# Mutating a helical minibinder against TsaE

Target, the bacterial tRNA threonylcarbamoyladenosine biosynthesis protein TsaE: MSPITFSVNSINDLSKVAEKIHKLSSYNRIFLFDGEMGSGKTTLIKYIVALFGIKEASSPTFSIINTYLGNKSQSIYHVDCYRIENENEIENIGLLEILYGENLCFIEWPEKIHNFLPNNYVKIDINIENNLRKITIET

Starting minibinder, 67 residues: NLEEDSESAAREVVAIREQRKEIRRRRAANGDDGEDSEDGKKLKSLRSIQRPLLRLIFRLTIAIKNQ

Co-folded model of the target and the binder:
Amino acid sequence: MSPITFSVNSINDLSKVAEKIHKLSSYNRIFLFDGEMGSGKTTLIKYIVALFGIKEASSPTFSIINTYLGNKSQSIYHVDCYRIENENEIENIGLLEILYGENLCFIEWPEKIHNFLPNNYVKIDINIENNLRKITIET
Amino acid sequence: NLEEDSESAAREVVAIREQRKEIRRRRAANGDDGEDSEDGKKLKSLRSIQRPLLRLIFRLTIAIKNQ
């Protein structure tokens, strides 16, 4: 599947991106969110998980992993790797069990764990240039 | 070599994941949630195999990085 780029200027634009990712979640488990701090990674994830019936999503920056239960009883992992400082943390928090498991994973700051990622994932890039937000989805 | 061993372990973990998915699908269809059932015991056995493989993948990943 070819990369798809969205220009995001409104909440309606962001909702369209979330709907596309939600549809991709029927065929993909791991979603990587790249972007600078403040680029909108957590906000986009909130819109995505809302489509699973989850109303109170927040950044798991301190907990590293939040687990949500979707309205079809599916488990959804929201991972923020920003605070991971050494590789032993990856083992201690059980992250490999999540990455190699059966459930959806929405991962912020994935470069911190790049060497541990399974082969198949969807990459979402949030880029802000000249006050324009572009979101690219690559499978 | 280390890369081949890591890839092999990852393939085994994926295979275990697929087996667990099928067992869970079967249990849901039958209304079975007991740990002492045959499927419950099989899930527990697969989990016990999966954990050492994940630890192996972790160690191999670090070893490859440090080469």
């Amino acid at each position: 599947m070819s990369p798809i780029t969205f220009s995001v200027n409104s909440i309606n634009d962001l909702s369209k991106v979330a709907e596309k990712i939600h549809k991709l979640s029927s065929y993909n488990r791991i979603f990587l969110f790249d972007g600078e701090m403040g680029s909108g990674k957590t906000t986009l994830i909130k819109y995505i998980v809302a489509l699973f019936g989850i109303k109170e999503a927040s950044s798991p920056t301190f907990s590293i992993i939040n687990t949500y239960l979707g309205n079809k009883s599916q488990s959804i992992y929201h991972v923020d790797c920003y605070r991971i400082e050494n590789e032993n943390e990856i083992e201690n928090i059980g992250l490999l069990e999540i990455l190699y498991g059966e459930n959806l994973c929405f991962i912020e700051w994935p470069e911190k764990i790049h060497n541990f990622l399974p082969n198949n994932y969807v990459k979402i890039d949030i880029n802000i240039e000249n006050n324009l937000r572009k979101i690219t989805i690559e499978t | 070599n280390l890369e081949e061993d890591s890839e092999s372990a990852a393939r085994e973990v994926v295979a275990i994941r697929e087996q667990r998915k099928e067992i869970r699908r079967r249990r849901a269809a039958n209304g079975d949630d007991g740990e002492d059932s045959e499927d419950g015991k099989k899930l527990k056995s697969l989990r016990s195999i999966q954990r050492p493989l994940l630890r192996l993948i972790f160690r191999l990943t670090i070893a490859i990085k440090n080469q």

The site on TsaE combined the hydrophobic side chains of Leu96, Tyr100 and Phe116 with the acidic Glu87, Glu91 and Glu97, all in helices. Neighboring loops contributed Arg29, Gly101, Glu102 and Leu117 to Asn119. The binder met this surface with helices 1 and 2. All structures and binding outcomes here were computed, and none was measured experimentally.

## V13L/F58L

In the V13L/F58L variant, predicted binding was weaker than in the starting design, which remained the running best. Binder Val13 had rested on target Tyr100, while binder Phe58 had sat among target Glu87, Glu91, Leu96 and Phe116. The variant could not be placed reliably. Leucine may have underfilled the space left by the ring, or crowded position 13.

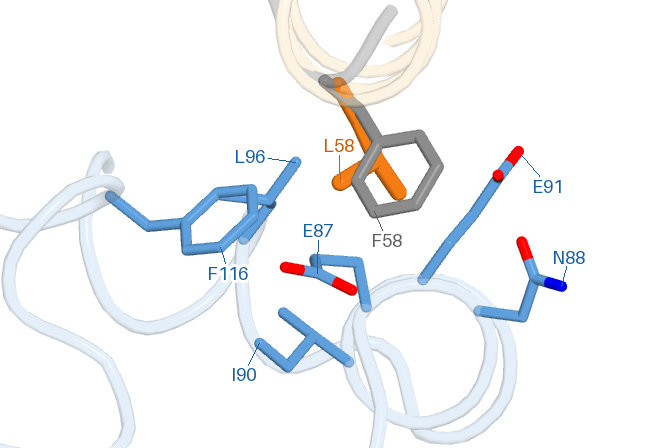
F58L near target Glu87, Glu91, Leu96 and Phe116, with the old side chain gray, the new one orange and target residues blue. Each close-up shows one of several predicted models, with close polar atoms joined by dashes; a bond that most other predictions lack is treated as absent in the text.

## A10L/F58Y/I62L

Versus the running best, A10L/F58Y/I62L was predicted to be the weaker binder. Binder Ala10 had grazed target Tyr100, and binder Ile62 had leaned on target Glu87. No dependable binding mode emerged. Tyrosine at 58 may have brought a hydroxyl into partly nonpolar surroundings, but any of the three mutations could have been responsible.

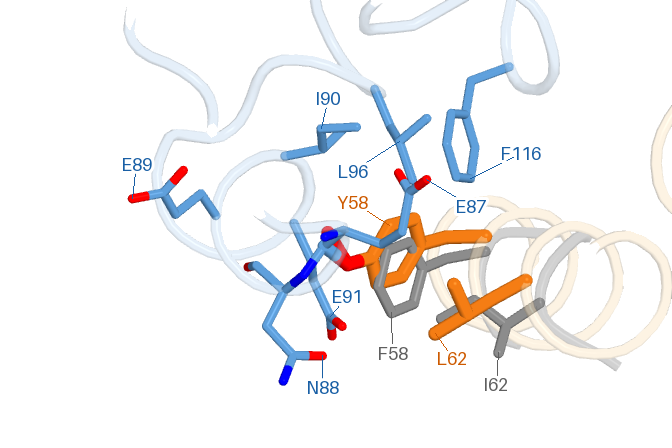
F58Y and I62L near target Glu87, Glu91, Leu96 and Phe116.

## A10F

Introducing A10F into the binder lowered its predicted affinity. Alanine had only brushed target Tyr100, and with phenylalanine the binder's placement became uncertain. A rigid ring was perhaps too bulky for this part of helix 1.

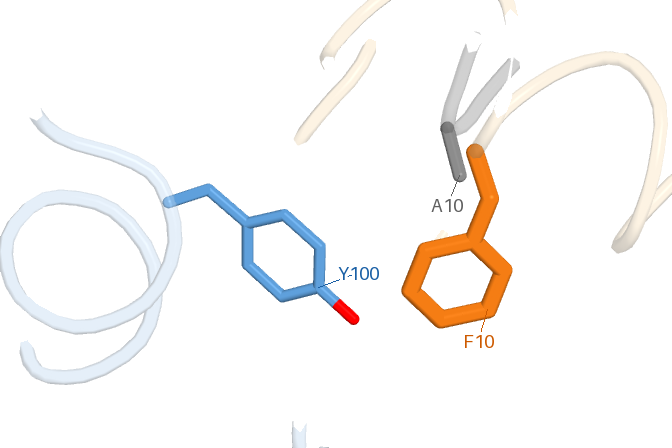
A10F beside target Tyr100.

## T61S

With T61S in place, the binder was expected to underperform the running best. Thr61, on binder helix 2, had lain against target Asn115 and Phe116, whereas the variant had no clear fit. Serine keeps the hydroxyl but lacks the methyl group, suggesting that nonpolar contact mattered here.

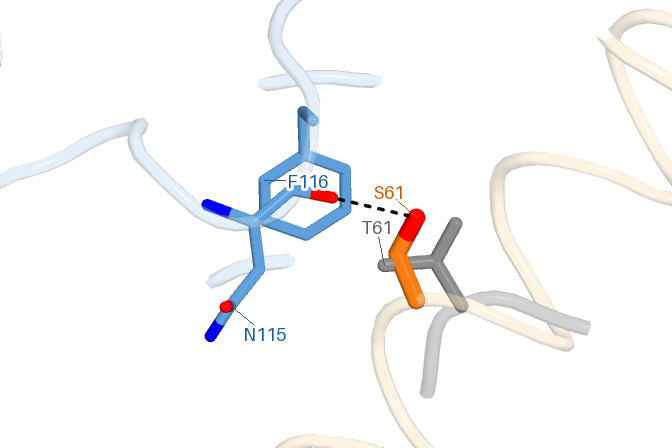
T61S beside target Asn115 and Phe116.

## L54N

For the binder carrying L54N, modelled association was disfavored relative to the running best. Binder Leu54 had nestled against target Leu96, Glu97 and Tyr100. The variant gave no trustworthy complex, plausibly because a polar amide is costly to bury against hydrophobic side chains.

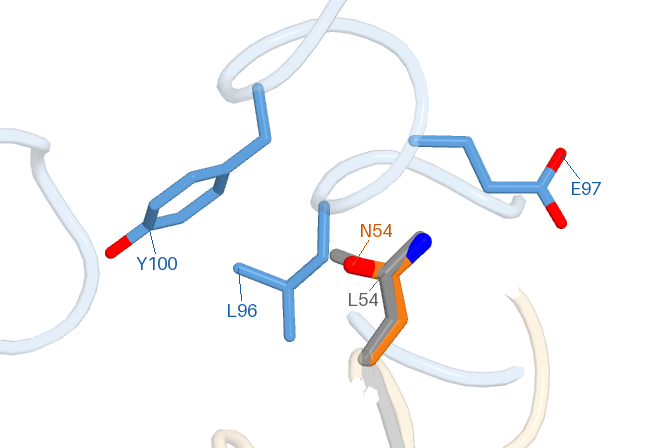
L54N overlaid on the earlier pose, with target Leu96, Glu97 and Tyr100.

## R17Y/L54F/I57Q

In the R17Y/L54F/I57Q variant, computed binding was weaker than in the running best. Binder Arg17 had touched target Gly101 and Glu102, and binder Leu54 and Ile57 had both met target Tyr100. The new contacts could not be established. Extra bulk at 54 or polarity at 57 may have disturbed packing around the tyrosine, though neither was tested alone.

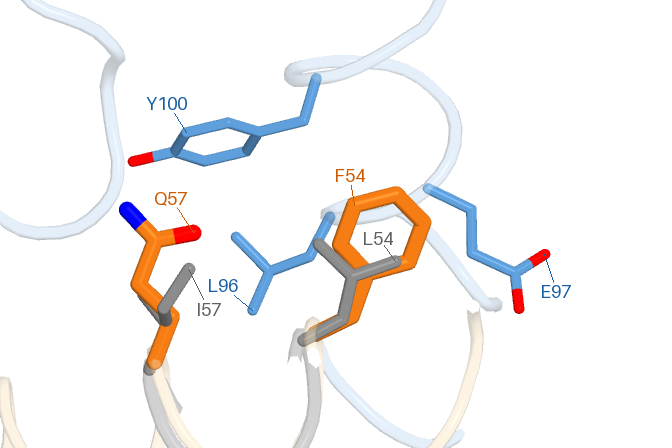
L54F and I57Q overlaid on the earlier pose, with target Leu96, Glu97 and Tyr100.

## R17Y/R24Y/F58H

Compared with the running best, R17Y/R24Y/F58H was modelled as the weaker binder. It removed the charge behind binder Arg24's salt bridge to target Glu102 and put a smaller, more polar ring at 58. Its position on the target was unresolved. Any relief of repulsion between binder Arg17 and target Arg29 apparently did not compensate.

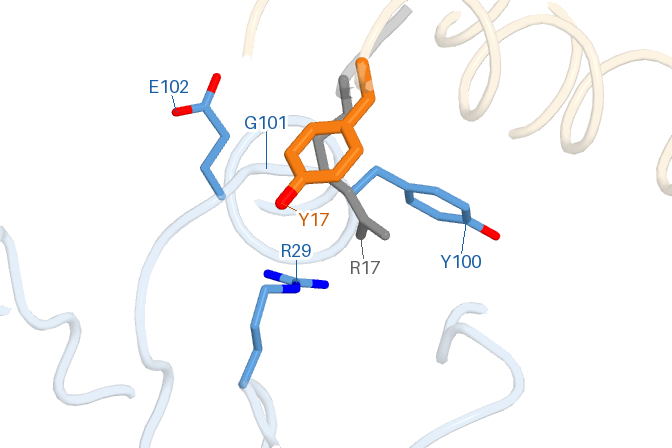
R17Y overlaid on the earlier pose, with target Arg29, Gly101 and Glu102.

## Q50W

Introducing Q50W raised predicted affinity greatly, and this design became the running best. Gln50, on binder helix 2, had scarcely reached target Tyr100, whereas tryptophan lay against both Tyr100 and Gly101. The broad indole probably covered surface that the flexible, polar glutamine had left exposed.

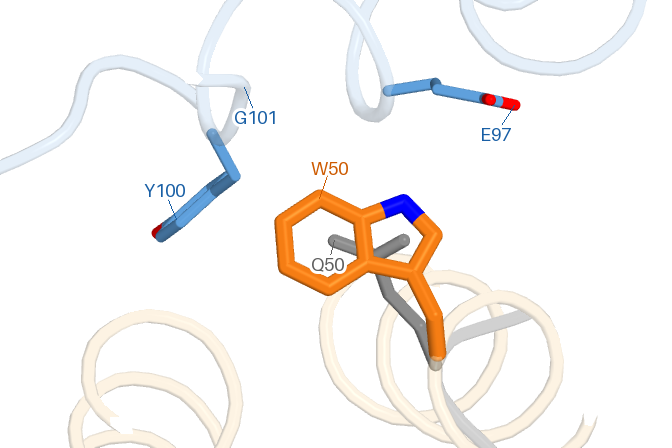
Q50W beside target Glu97, Tyr100 and Gly101.

## A10F/F58M

With A10F/F58M in place, the binder was predicted to fall far short of the running best. In that Trp50 design, binder Ala10 had rested on target Tyr100, and binder Phe58 had also reached target Ile90. The variant lacked a credible pose. A10F had already been unfavorable alone, so the cost of exchanging a flat ring for flexible methionine remained unclear.

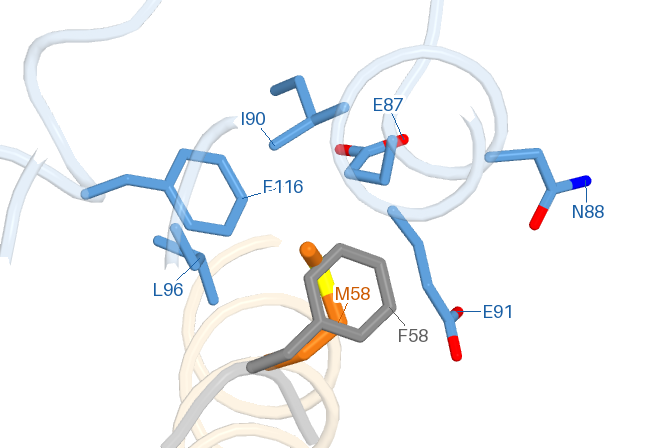
F58M among target Glu87, Ile90, Glu91, Leu96 and Phe116.

## L54V

For the binder carrying L54V, predicted association was about on par with the running best, and Leu54 was kept. The shorter valine still touched target Leu96 and Glu97 but lost Tyr100. Elsewhere, binder Trp50 gained a hydrogen bond to the target Tyr100 backbone, and binder Ile62 reached target Phe116. Binder Arg17 and Lys21 lost their packing against target Gly101 and Glu102, respectively. These shifts may have cancelled out, with valine preserving the nonpolar character that asparagine lacked.

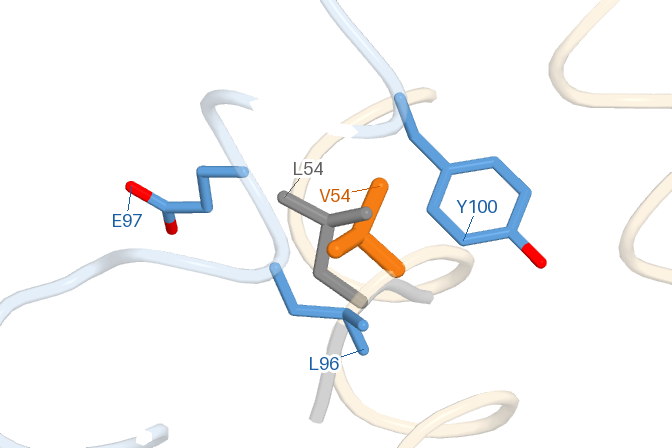
L54V beside target Leu96, Glu97 and Tyr100.

## R17K/K21E/R24N

In the R17K/K21E/R24N variant, modelled binding was far weaker than in the running best. All three binder residues had contacted target Glu102, and Arg17 had also hydrogen-bonded to the target Gly101 backbone. No reliable arrangement was found. Reversing one positive charge and removing another probably suited that glutamate poorly.

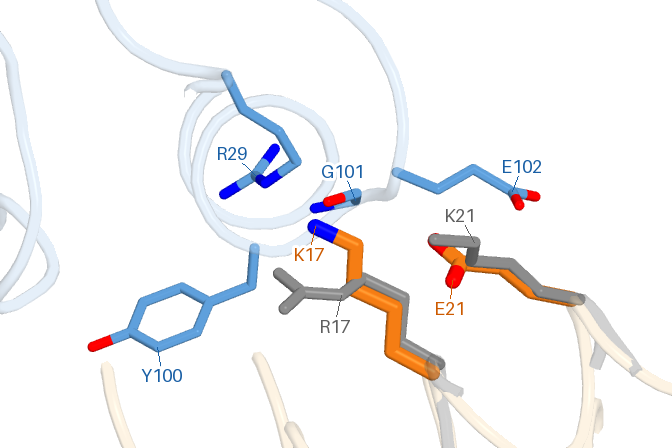
R17K and K21E overlaid on the earlier pose, with target Arg29, Gly101 and Glu102.

## R17V/R55Y

Versus the running best, R17V/R55Y was predicted to be much the weaker binder. Valine lacks the reach and side-chain hydrogen bonding of binder Arg17, and tyrosine cannot reproduce binder Arg55's salt bridge to target Glu91. Either loss could have contributed, but the complex was too uncertain to interpret.

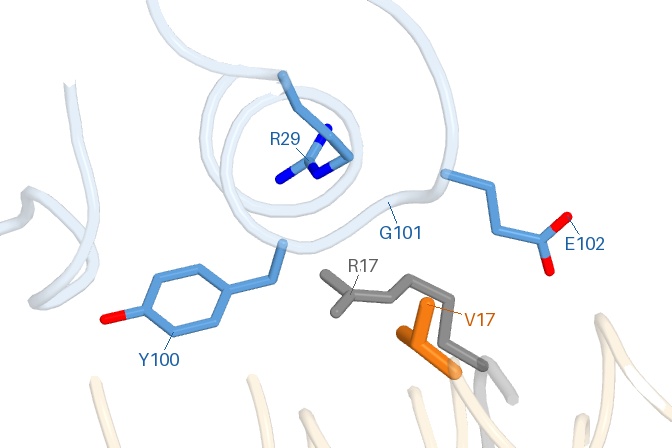
R17V near target Arg29, Gly101 and Glu102.

## R24K/R55Y

Introducing R24K/R55Y lowered computed affinity. Binder Lys24 preserved the salt bridge to target Glu102, while binder Tyr55 merely rested against target Glu91. Losing that charge pair was a plausible cause, though not an isolated one, and a salt bridge gained between binder Arg51 and target Glu97 did not offset the drop.

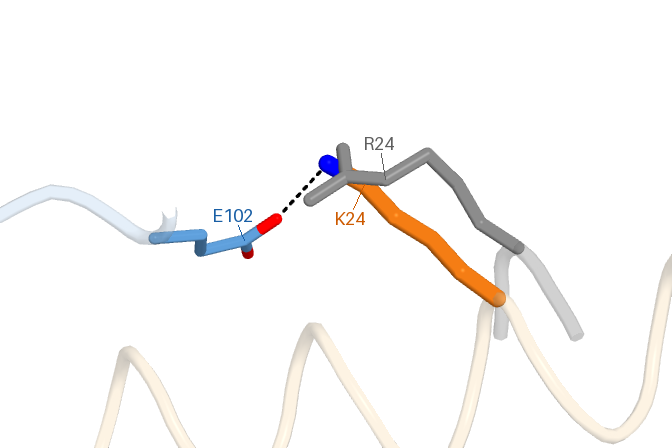
R24K beside target Glu102.

## R17L/R24Q/I57Q

With R17L/R24Q/I57Q in place, the binder was expected to underperform the running best by a wide margin. The mutations neutralized the arginines facing target Glu102 and made a contact with target Tyr100 polar. No convincing pose remained, perhaps because charge pairing and hydrophobic packing suffered together.

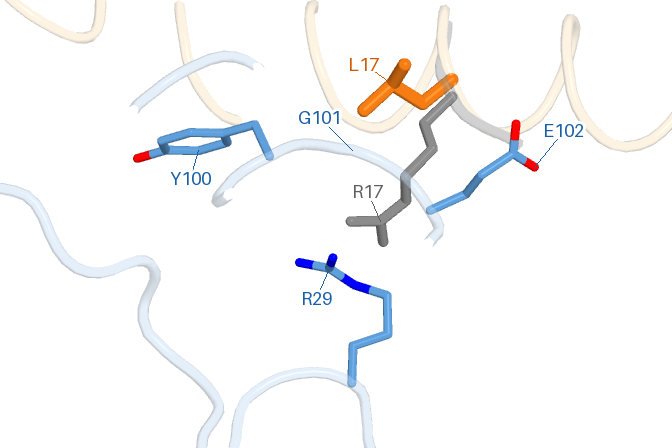
R17L overlaid on the earlier pose, with target Arg29, Gly101 and Glu102.

## A10K/T61V

For the binder carrying A10K/T61V, predicted association was favored over the running best, and both mutations were carried forward with Q50W. Binder Lys10 kept alanine's contact with target Tyr100 and added hydrogen bonds to the backbone of target Asn115 and Leu117. Its slender, flexible chain may have fitted where phenylalanine could not.

Binder Val61 retained threonine's contacts with target Asn115 and Phe116, replacing the hydroxyl with a methyl. Elsewhere, binder Glu7 gained a hydrogen bond to target Asn119, binder Arg51 a salt bridge to target Glu97, and binder Lys65 packing against target Glu87. Neither mutation could be credited alone.

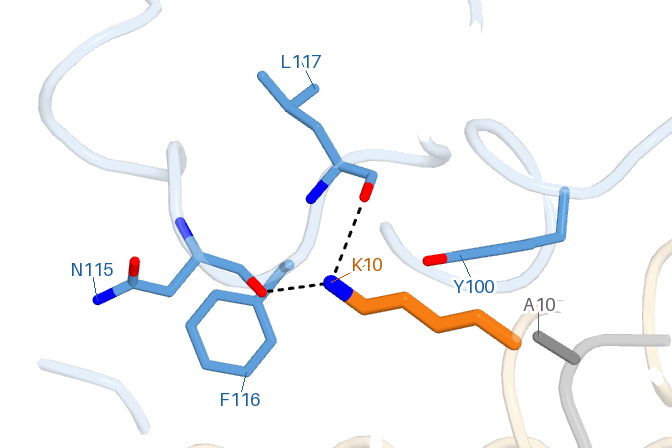
A10K near target Tyr100, Asn115, Phe116 and Leu117.

## V13A/R25E/R47Y

In the V13A/R25E/R47Y variant, predicted binding was stronger than in the running best, which it replaced. Binder Ala13 still touched target Tyr100, while binder position 25 had no lasting target contact before or after. Binder Tyr47 just brushed target Glu97, where arginine had made no steady contact. Binder Arg51 gained packing against that glutamate, but the hydrogen bonds from binder Glu7 to target Asn119 and binder Arg17 to target Gly101 disappeared. These contacts did not clearly explain the gain.

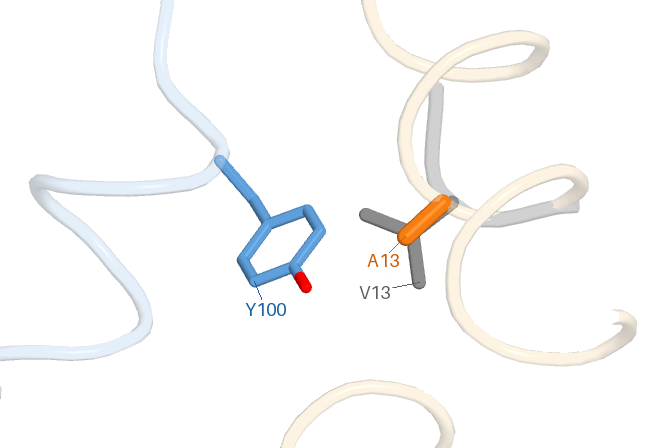
V13A beside target Tyr100.

## Final design: A10K/V13A/R25E/R47Y/Q50W/T61V

The best design overall, predicted to bind far better than the start: NLEEDSESAKREAVAIREQRKEIRERRAANGDDGEDSEDGKKLKSLYSIWRPLLRLIFRLVIAIKNQ

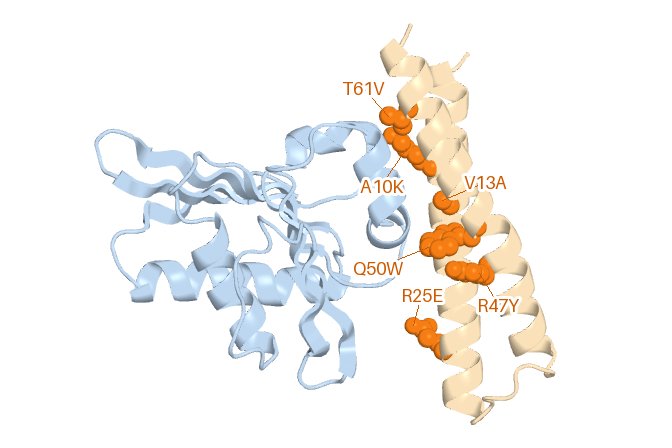
The final complex, with the target pale blue, the binder pale orange and side chains that differ from the start as orange spheres.

## What the predictions favored

The predictions favored enclosing target Tyr100 in nonpolar contacts. Tryptophan at binder position 50 gave the only gain traced to a single mutation, working alongside Ile57 and an aliphatic residue at 54, either leucine or valine. Near target Phe116, the preferred binder kept Phe58 and a methyl-bearing side chain at 61. Val61 was favored together with Lys10, which reached the target backbone.

Around this patch, the models favored positive binder residues facing target glutamates: Arg17, Lys21 and Arg24 at Glu102, Arg51 at Glu97, and Lys65 at Glu87.

Single mutations argued against phenylalanine at binder position 10, asparagine at 54 and serine at 61. Every design replacing binder Arg17, Arg24, Arg55, Ile57 or Phe58 also had weaker predicted binding, although each carried other mutations that may have shared the cost.